# Design review of a minibinder against an acyl carrier protein

The target was an acyl carrier protein from Actinomycetes, possibly a single domain of the full protein. Its site was a largely acidic surface of helices and adjoining loops, with some hydrophobic and basic side chains among the carboxylates.

Target sequence: MHEERVQKIKEIVCDVLEIEEDEVTETSLFKEDHSADSLRSIEILANLEKEFHVTIDQSELPRMVHLKGVYEVVAESAGW

Starting binder, 77 residues: SAEELIKIIKRLIERLVYLNEGLRRDARRLKRALREGEISREEFRRERRESRRFYRRQRRKVYAEIAAVIAALAAAQ

The two are predicted to dock like this:
Amino acid sequence: MHEERVQKIKEIVCDVLEIEEDEVTETSLFKEDHSADSLRSIEILANLEKEFHVTIDQSELPRMVHLKGVYEVVAESAGW
Amino acid sequence: SAEELIKIIKRLIERLVYLNEGLRRDARRLKRALREGEISREEFRRERRESRRFYRRQRRKVYAEIAAVIAALAAAQ
């Protein structure tokens, strides 16, 4: 796993959710634990597409519910 | 039309992405300045808070616009 990629994804997610990095874990749930709504989830997706130059189908949103899932989706889309 | 409203939402989401990139650019500039000794740890924390506050205000305005467009789209259904 690439630590710089993980850190950048975490920074993006935390900026969108307006939380500190020490408030989130790999498996803390954006919706239930950090008050994310559907708009925040779409915003996260859009930020990641631009940052990593990938296309992420919105059908992936159910997997993008915590940092671990987001990393897996981005890694698959980017071919890591 | 619904098509026009969806296009507006897409542009507003792009604006959110742009604001988030600006926030991250500020963060990188401040981290570099701290690492190179150009600012103190206290100055870094202050500037970081001010940057977050500025971008939060801008993002709140965009969220309000998106909410209004979503409401209009729902009413057109």

The binder's first helix lay against target residues including Ile12, Asp15, Ala46, Asn47 and Lys50. Its second helix faced the target's Val16, Glu18, Glu20, Leu39 and Arg40, and both helices reached target Glu43. All structures and effects on binding described here were computed predictions, not laboratory measurements. In each round, a script changed the parent sequence, meaning the best binder so far, and the result was compared with that parent.

Round 1. V17N+Y63L changed both helices. Binder Val17 had rested against target Ala46, Asn47 and Lys50, while binder Tyr63 had lain across target Leu39, Arg40 and Glu43, hydrogen bonding to the latter two. With these changes, the binder ranked far below the parent sequence in predicted binding. It could not be placed reliably on the target. Lost packing and hydrogen bonds were plausible causes, but neither change could be blamed alone.

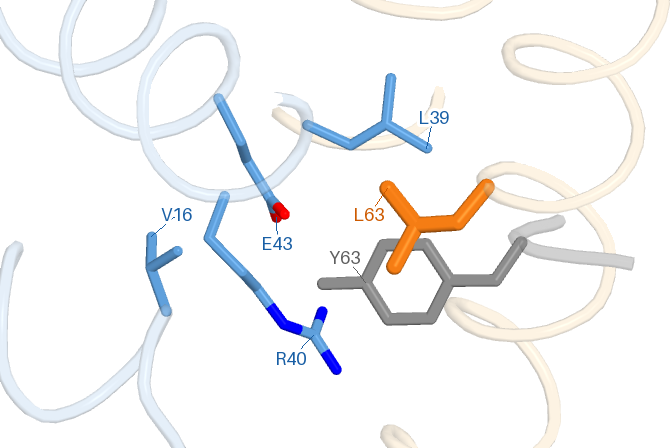
Y63L is shown with the old side chain in gray, the new one in orange, and target Val16, Leu39, Arg40 and Glu43 in blue. Each close-up shows one of several predicted models, with close polar atoms joined by dashes; the text counts only contacts that most of the models share.

Round 2. R59I replaced a second-helix arginine that had formed salt bridges with target Glu18 and Glu43 and a hydrogen bond to the Val16 backbone, despite lying near target Arg40. With isoleucine in place, the modelled target was engaged far less well. Binder Ile59 found no lasting partner. New polar contacts from binder Arg24 and Arg48 apparently could not make up for removing a positive charge from between the target's carboxylates.

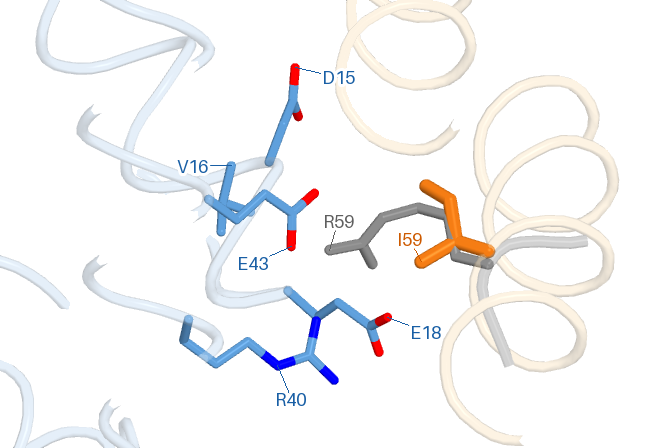
R59I is shown with target Asp15, Val16, Glu18, Arg40 and Glu43.

Round 3. R59K exchanged the same arginine, with its links to target Val16, Glu18 and Glu43, for lysine. When this was applied, predicted binding stayed about flat, and the parent sequence was kept. Binder Lys59 retained only the salt bridge to target Glu43, suggesting that a long, positive side chain mattered more here than arginine's full set of contacts.

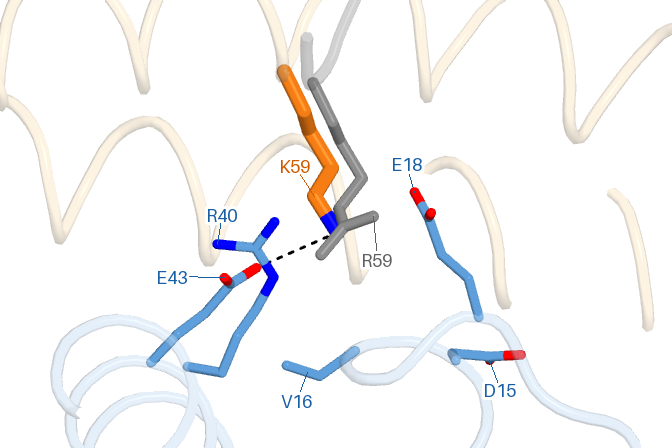
R59K is shown beside target Val16, Glu18 and Glu43.

Round 4. V17W+Y63Q replaced the binder valine lying against target Ala46, Asn47 and Lys50, and the tyrosine covering target Leu39, Arg40 and Glu43. Once the pair was introduced, computed binding weakened sharply. No dependable bound arrangement emerged. Tryptophan may have been too bulky for the valine's place, and glutamine lacked the tyrosine's broad ring, but their effects could not be separated.

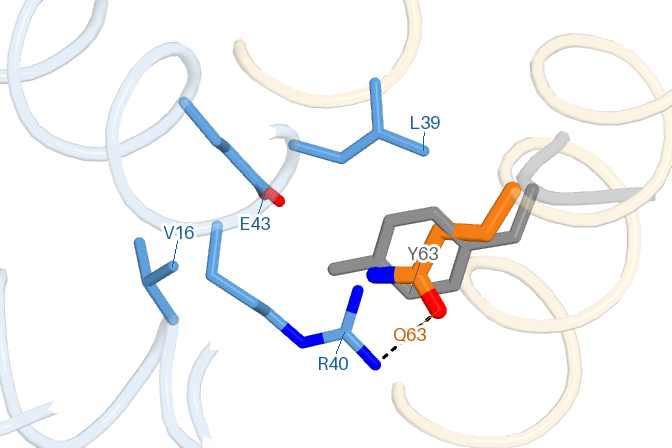
Y63Q is shown with target Val16, Leu39, Arg40 and Glu43.

Round 5. The binder was changed by R59Y, which put an aromatic ring where arginine had bridged target Glu18 and Glu43. What followed was a large predicted impairment. The binder's position was too uncertain for contacts to be read, although the result fitted a need for positive charge that a tyrosine hydroxyl could not meet.

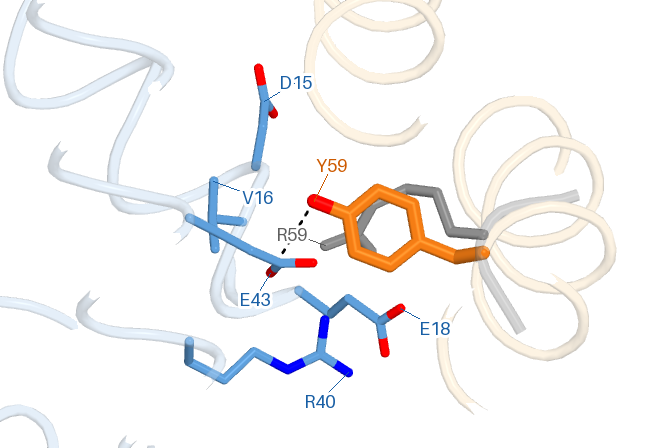
R59Y is shown near target Glu18, Arg40 and Glu43.

Round 6. R24P+K31S altered the first helix, where binder Arg24 had touched target Ile12 and paired with Glu51, and binder Lys31 had paired with target Glu11. Predicted binding suffered heavily, and the complex had no trustworthy geometry. Both changes removed positive charge facing an acidic surface, and proline, which lacks a backbone amide hydrogen, may also have disrupted the helix.

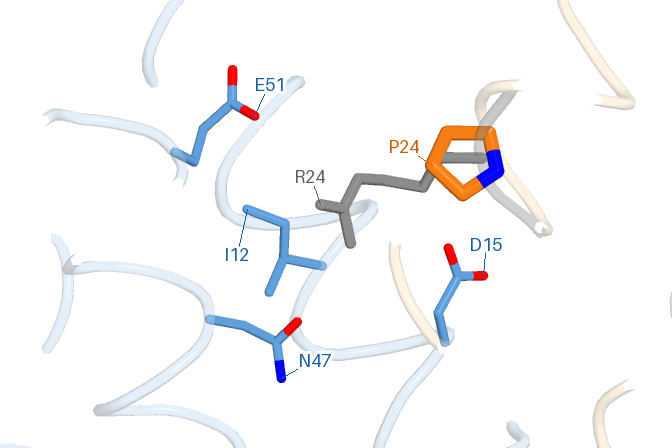
R24P is shown with target Ile12, Asp15, Asn47 and Glu51.

Round 7. R59H+R60Y replaced neighbouring binder arginines that had both paired with target Glu18 near Arg40, the first also reaching Glu43 and the Val16 backbone. With this pair, the design was predicted to rank below the parent sequence as a binder. Its His59 touched and hydrogen bonded to target Glu43, while its Tyr60 had no consistent partner. Binder Tyr63 traded its hydrogen bond to target Glu43 for one to Asp37. The loss of charge probably outweighed the new contacts, including some gained by binder Arg24.

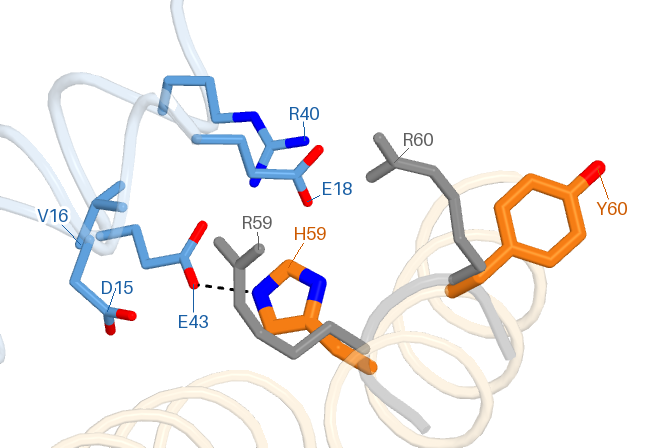
R59H+R60Y is shown with target Val16, Glu18, Arg40 and Glu43.

Round 8. I13R changed a first-helix isoleucine that had only grazed target Ile42 and Ala46. With arginine in place, predicted engagement of the target was far worse. Binder Arg13 still brushed target Ile42, and binder Val17 lost its contact with target Asn47. These small shifts did not explain so large a drop, though a charge beside nonpolar residues may have been costly.

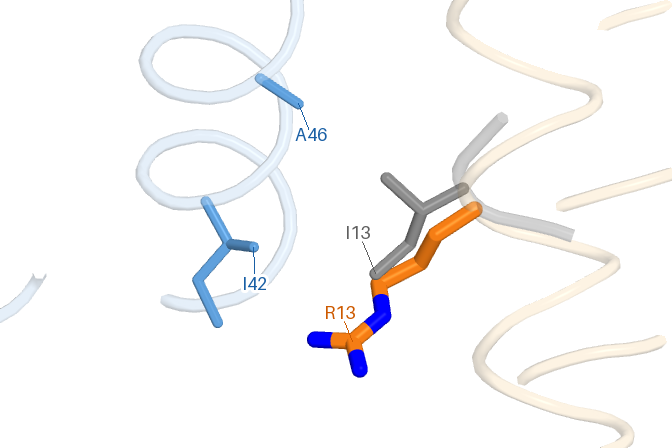
I13R is shown beside target Ile42 and Ala46.

Round 9. E21R+A67Y replaced a first-helix glutamate that had leaned on and formed a salt bridge with target Lys50, and a second-helix alanine with no regular target contact. When both were applied, predicted binding went up, and this design became the parent sequence. Binder Arg21 still lay against target Lys50 but now paired with Glu51. Binder Tyr67 hydrogen bonded to target Asp37 and rested on Leu39, and binder Arg48 gained a salt bridge to target Asp15. Better charge matching, a wider interface or both could have been responsible.

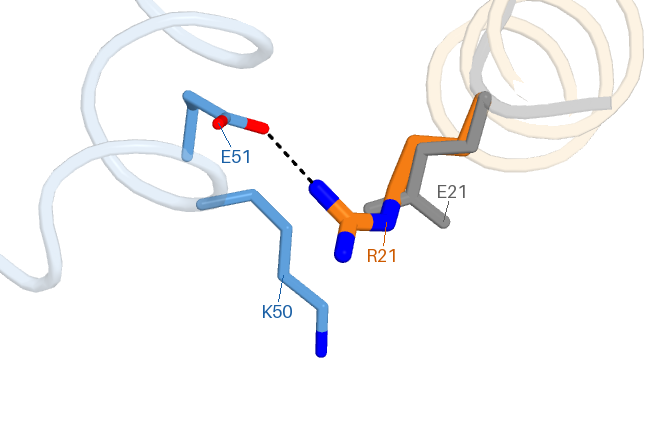
E21R is shown with target Lys50 and Glu51.

Round 10. Y63R replaced the tyrosine that, in the new parent, covered target Leu39, Arg40 and Glu43 and hydrogen bonded to Glu43. Once it was introduced, modelled binding improved, and the change was carried forward. Binder Arg63 kept the packing against target Leu39 and Arg40, formed salt bridges with Glu18 and Glu43, and hydrogen bonded to the Val16 backbone. Binder Arg59 shifted from target Val16 and Glu43 to the Asp15 backbone, keeping Glu18. Arginine's long stem seemed to preserve packing while its tip reached the carboxylates, offsetting the like charge of target Arg40.

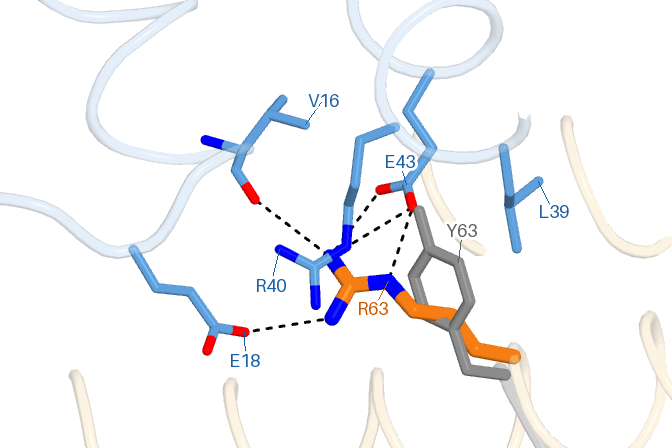
Y63R is shown among target Val16, Glu18, Leu39, Arg40 and Glu43.

Round 11. The first helix was changed by N20D+R28H. Binder Asn20 had touched and hydrogen bonded to target Asn47, whereas binder Arg28 had no settled contact. The prediction showed essentially no net effect, so neither change was kept. Binder Asp20 held on to target Asn47 and also pressed against the like-charged Glu43, while binder His28 skimmed target Glu11. The preserved hydrogen bond may have explained the tolerance.

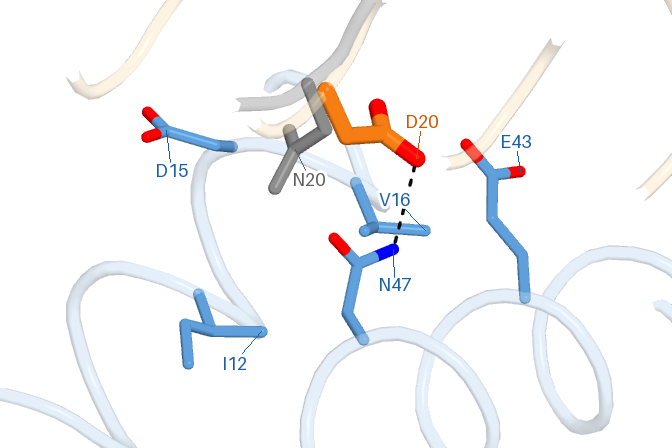
N20D is shown with target Asp15, Val16, Glu43 and Asn47.

Round 12. V17Y+R59F replaced the binder valine against target Ala46, Asn47 and Lys50, and the arginine now holding target Glu18 and the Asp15 backbone. Computed binding suffered badly. Binder Tyr17 touched target Asn47 and Lys50 but not Ala46, and binder Phe59 scarcely reached target Glu18. Binder Arg21 also lost target Lys50 and Glu51. The missing charge at position 59 fitted earlier losses, and crowding at position 17 may have added to it.

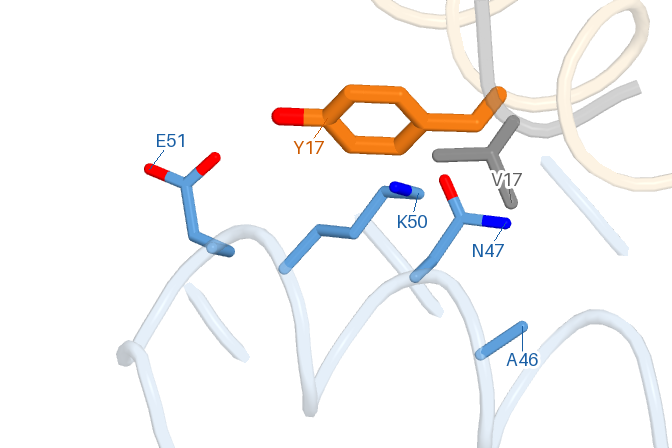
V17Y is shown with target Ala46, Asn47, Lys50 and Glu51.

Round 13. R63Q removed the arginine that linked target Glu18, Glu43 and the Val16 backbone while lying on Leu39 and Arg40. With glutamine, the binder ranked below the parent sequence in expected binding. Binder Gln63 touched target Leu39 and hydrogen bonded to Arg40, but could form no salt bridges. Reaching the carboxylates appeared to be worth more than relieving the repulsion from target Arg40.

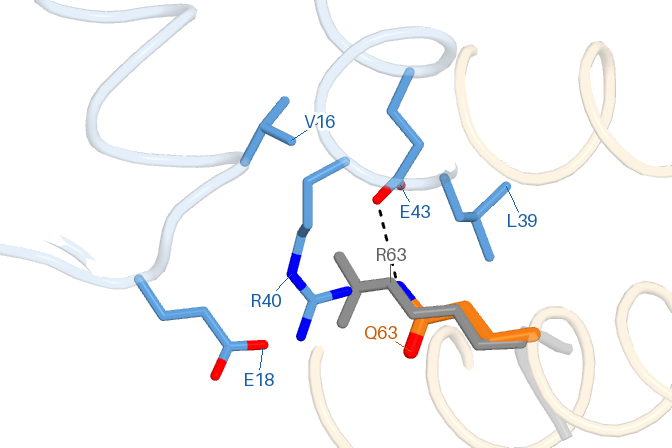
R63Q is shown with target Glu18, Leu39, Arg40 and Glu43.

Round 14. N20D alone changed the binder asparagine that hydrogen bonded to target Asn47. With it in place, the modelled target was engaged about as well as by the parent sequence, which was retained. Binder Asp20 again kept that bond while sitting near target Glu43. Binder Arg24 left target Glu11 for Asn47 and Glu51, and binder Arg21 lost its salt bridge, so the gains and losses probably balanced.

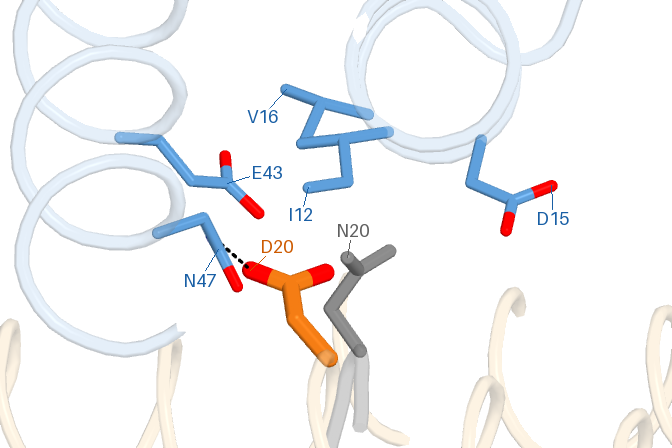
N20D is shown near target Ile12, Glu43 and Asn47.

Round 15. L23H replaced a first-helix leucine that had rested against target Asp15. When it was applied, predicted binding went down. Binder His23 hydrogen bonded to that aspartate instead, and binder Arg59 and Tyr67 gained polar contacts with target Asp15 and Arg40, respectively. The contacts gave no clear explanation, although leucine's packing or its stronger helix preference may have mattered more than the added bonds.

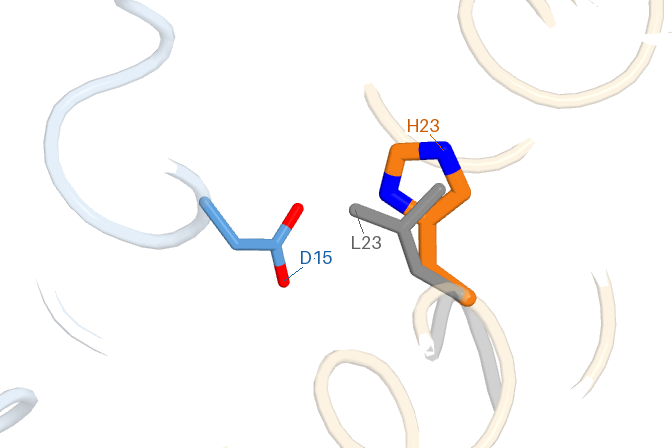
L23H is shown beside target Asp15.

Round 16. R28H alone replaced a first-helix arginine with no persistent partner on the target. Once it was introduced, computed binding stayed about the same, and the change was not kept. Binder His28 made only glancing contact with target Glu11, consistent with a position at the rim of the interface.

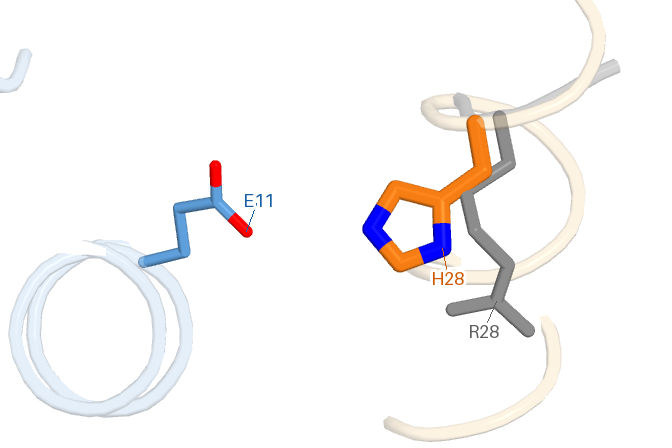
R28H is shown beside target Glu11.

Round 17. The binder was changed by R35A, late in the first helix, where the arginine had made no sustained target contact. No appreciable effect on predicted binding followed, and the parent sequence stood. Binder Ala35 likewise had no partner, which probably explained the tolerance, even though binder Arg56 lost its salt bridge to target Glu18.

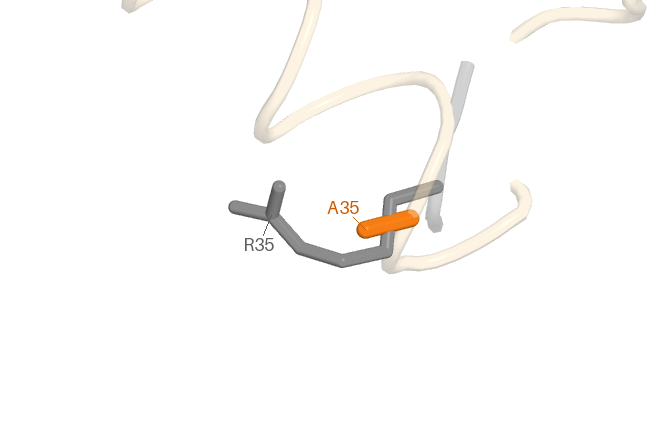
R35A is shown with no target residue near enough to be drawn.

Round 18. N20I+R24L replaced the binder asparagine bonded to target Asn47 and the arginine that lay on target Ile12 and paired with Glu11 and Asp15. Predicted binding suffered. Binder Ile20 nestled against target Asp15, Val16 and Asn47, and binder Leu24 touched target Glu11. The hydrogen bond to the target's Val16 backbone passed from binder Arg63 back to Arg59. Nonpolar packing seemed a poor substitute for the lost polar contacts, though neither change was tested alone.

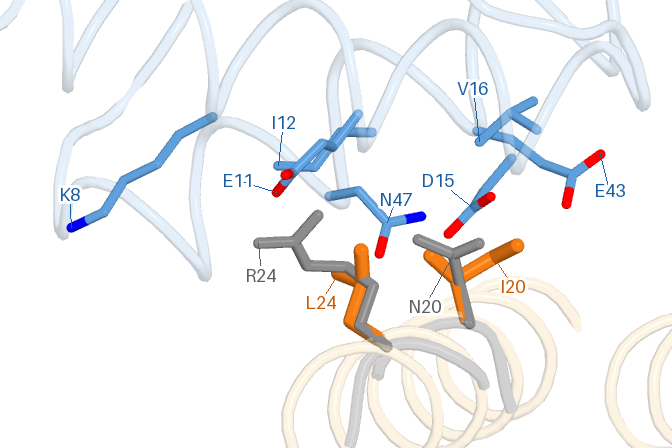
N20I+R24L is shown with target Glu11, Ile12, Asp15, Val16 and Asn47.

The best design overall came from round 10 and carried E21R+A67Y+Y63R. It was predicted to bind far better than the starting binder, and its interface was modelled with confidence.

Final sequence: SAEELIKIIKRLIERLVYLNRGLRRDARRLKRALREGEISREEFRRERRESRRFYRRQRRKVRAEIYAVIAALAAAQ

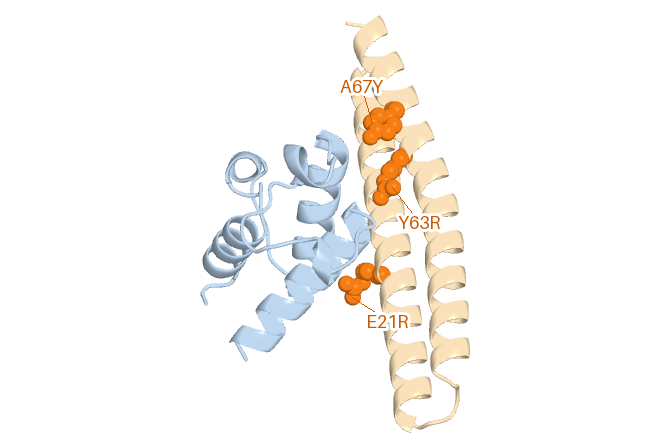
The final complex is shown with the target in pale blue, the binder in pale orange and the side chains that differ from the start as orange spheres.

The predictions favored long, positive binder side chains reaching the target's carboxylates. The clearest cases were Arg63, between target Glu18 and Glu43, and binder position 59, where lysine matched arginine in the starting design. Binder Arg24 paired with target Glu11 and Asp15, although it was only ever changed alongside another residue. Binder Arg21 facing target Glu51 and binder Tyr67 over target Asp37 and Leu39 were favored as a pair. Binder Arg52 and Arg56 added salt bridges, and Leu16 and Ile66 added packing, but none of these was varied.

On the binder's first helix, the predictions favored keeping the aliphatic Ile13 and Leu23, and probably the compact Val17, whose replacements all came in pairs. Position 20 accepted asparagine or aspartate, both bonding to target Asn47, while positions 28 and 35 tolerated the changes tried. The predictions argued against uncharged residues at 59, glutamine at 63, arginine at 13 and histidine at 23, and, less directly, against bulky rings at 17 and proline or leucine at 24.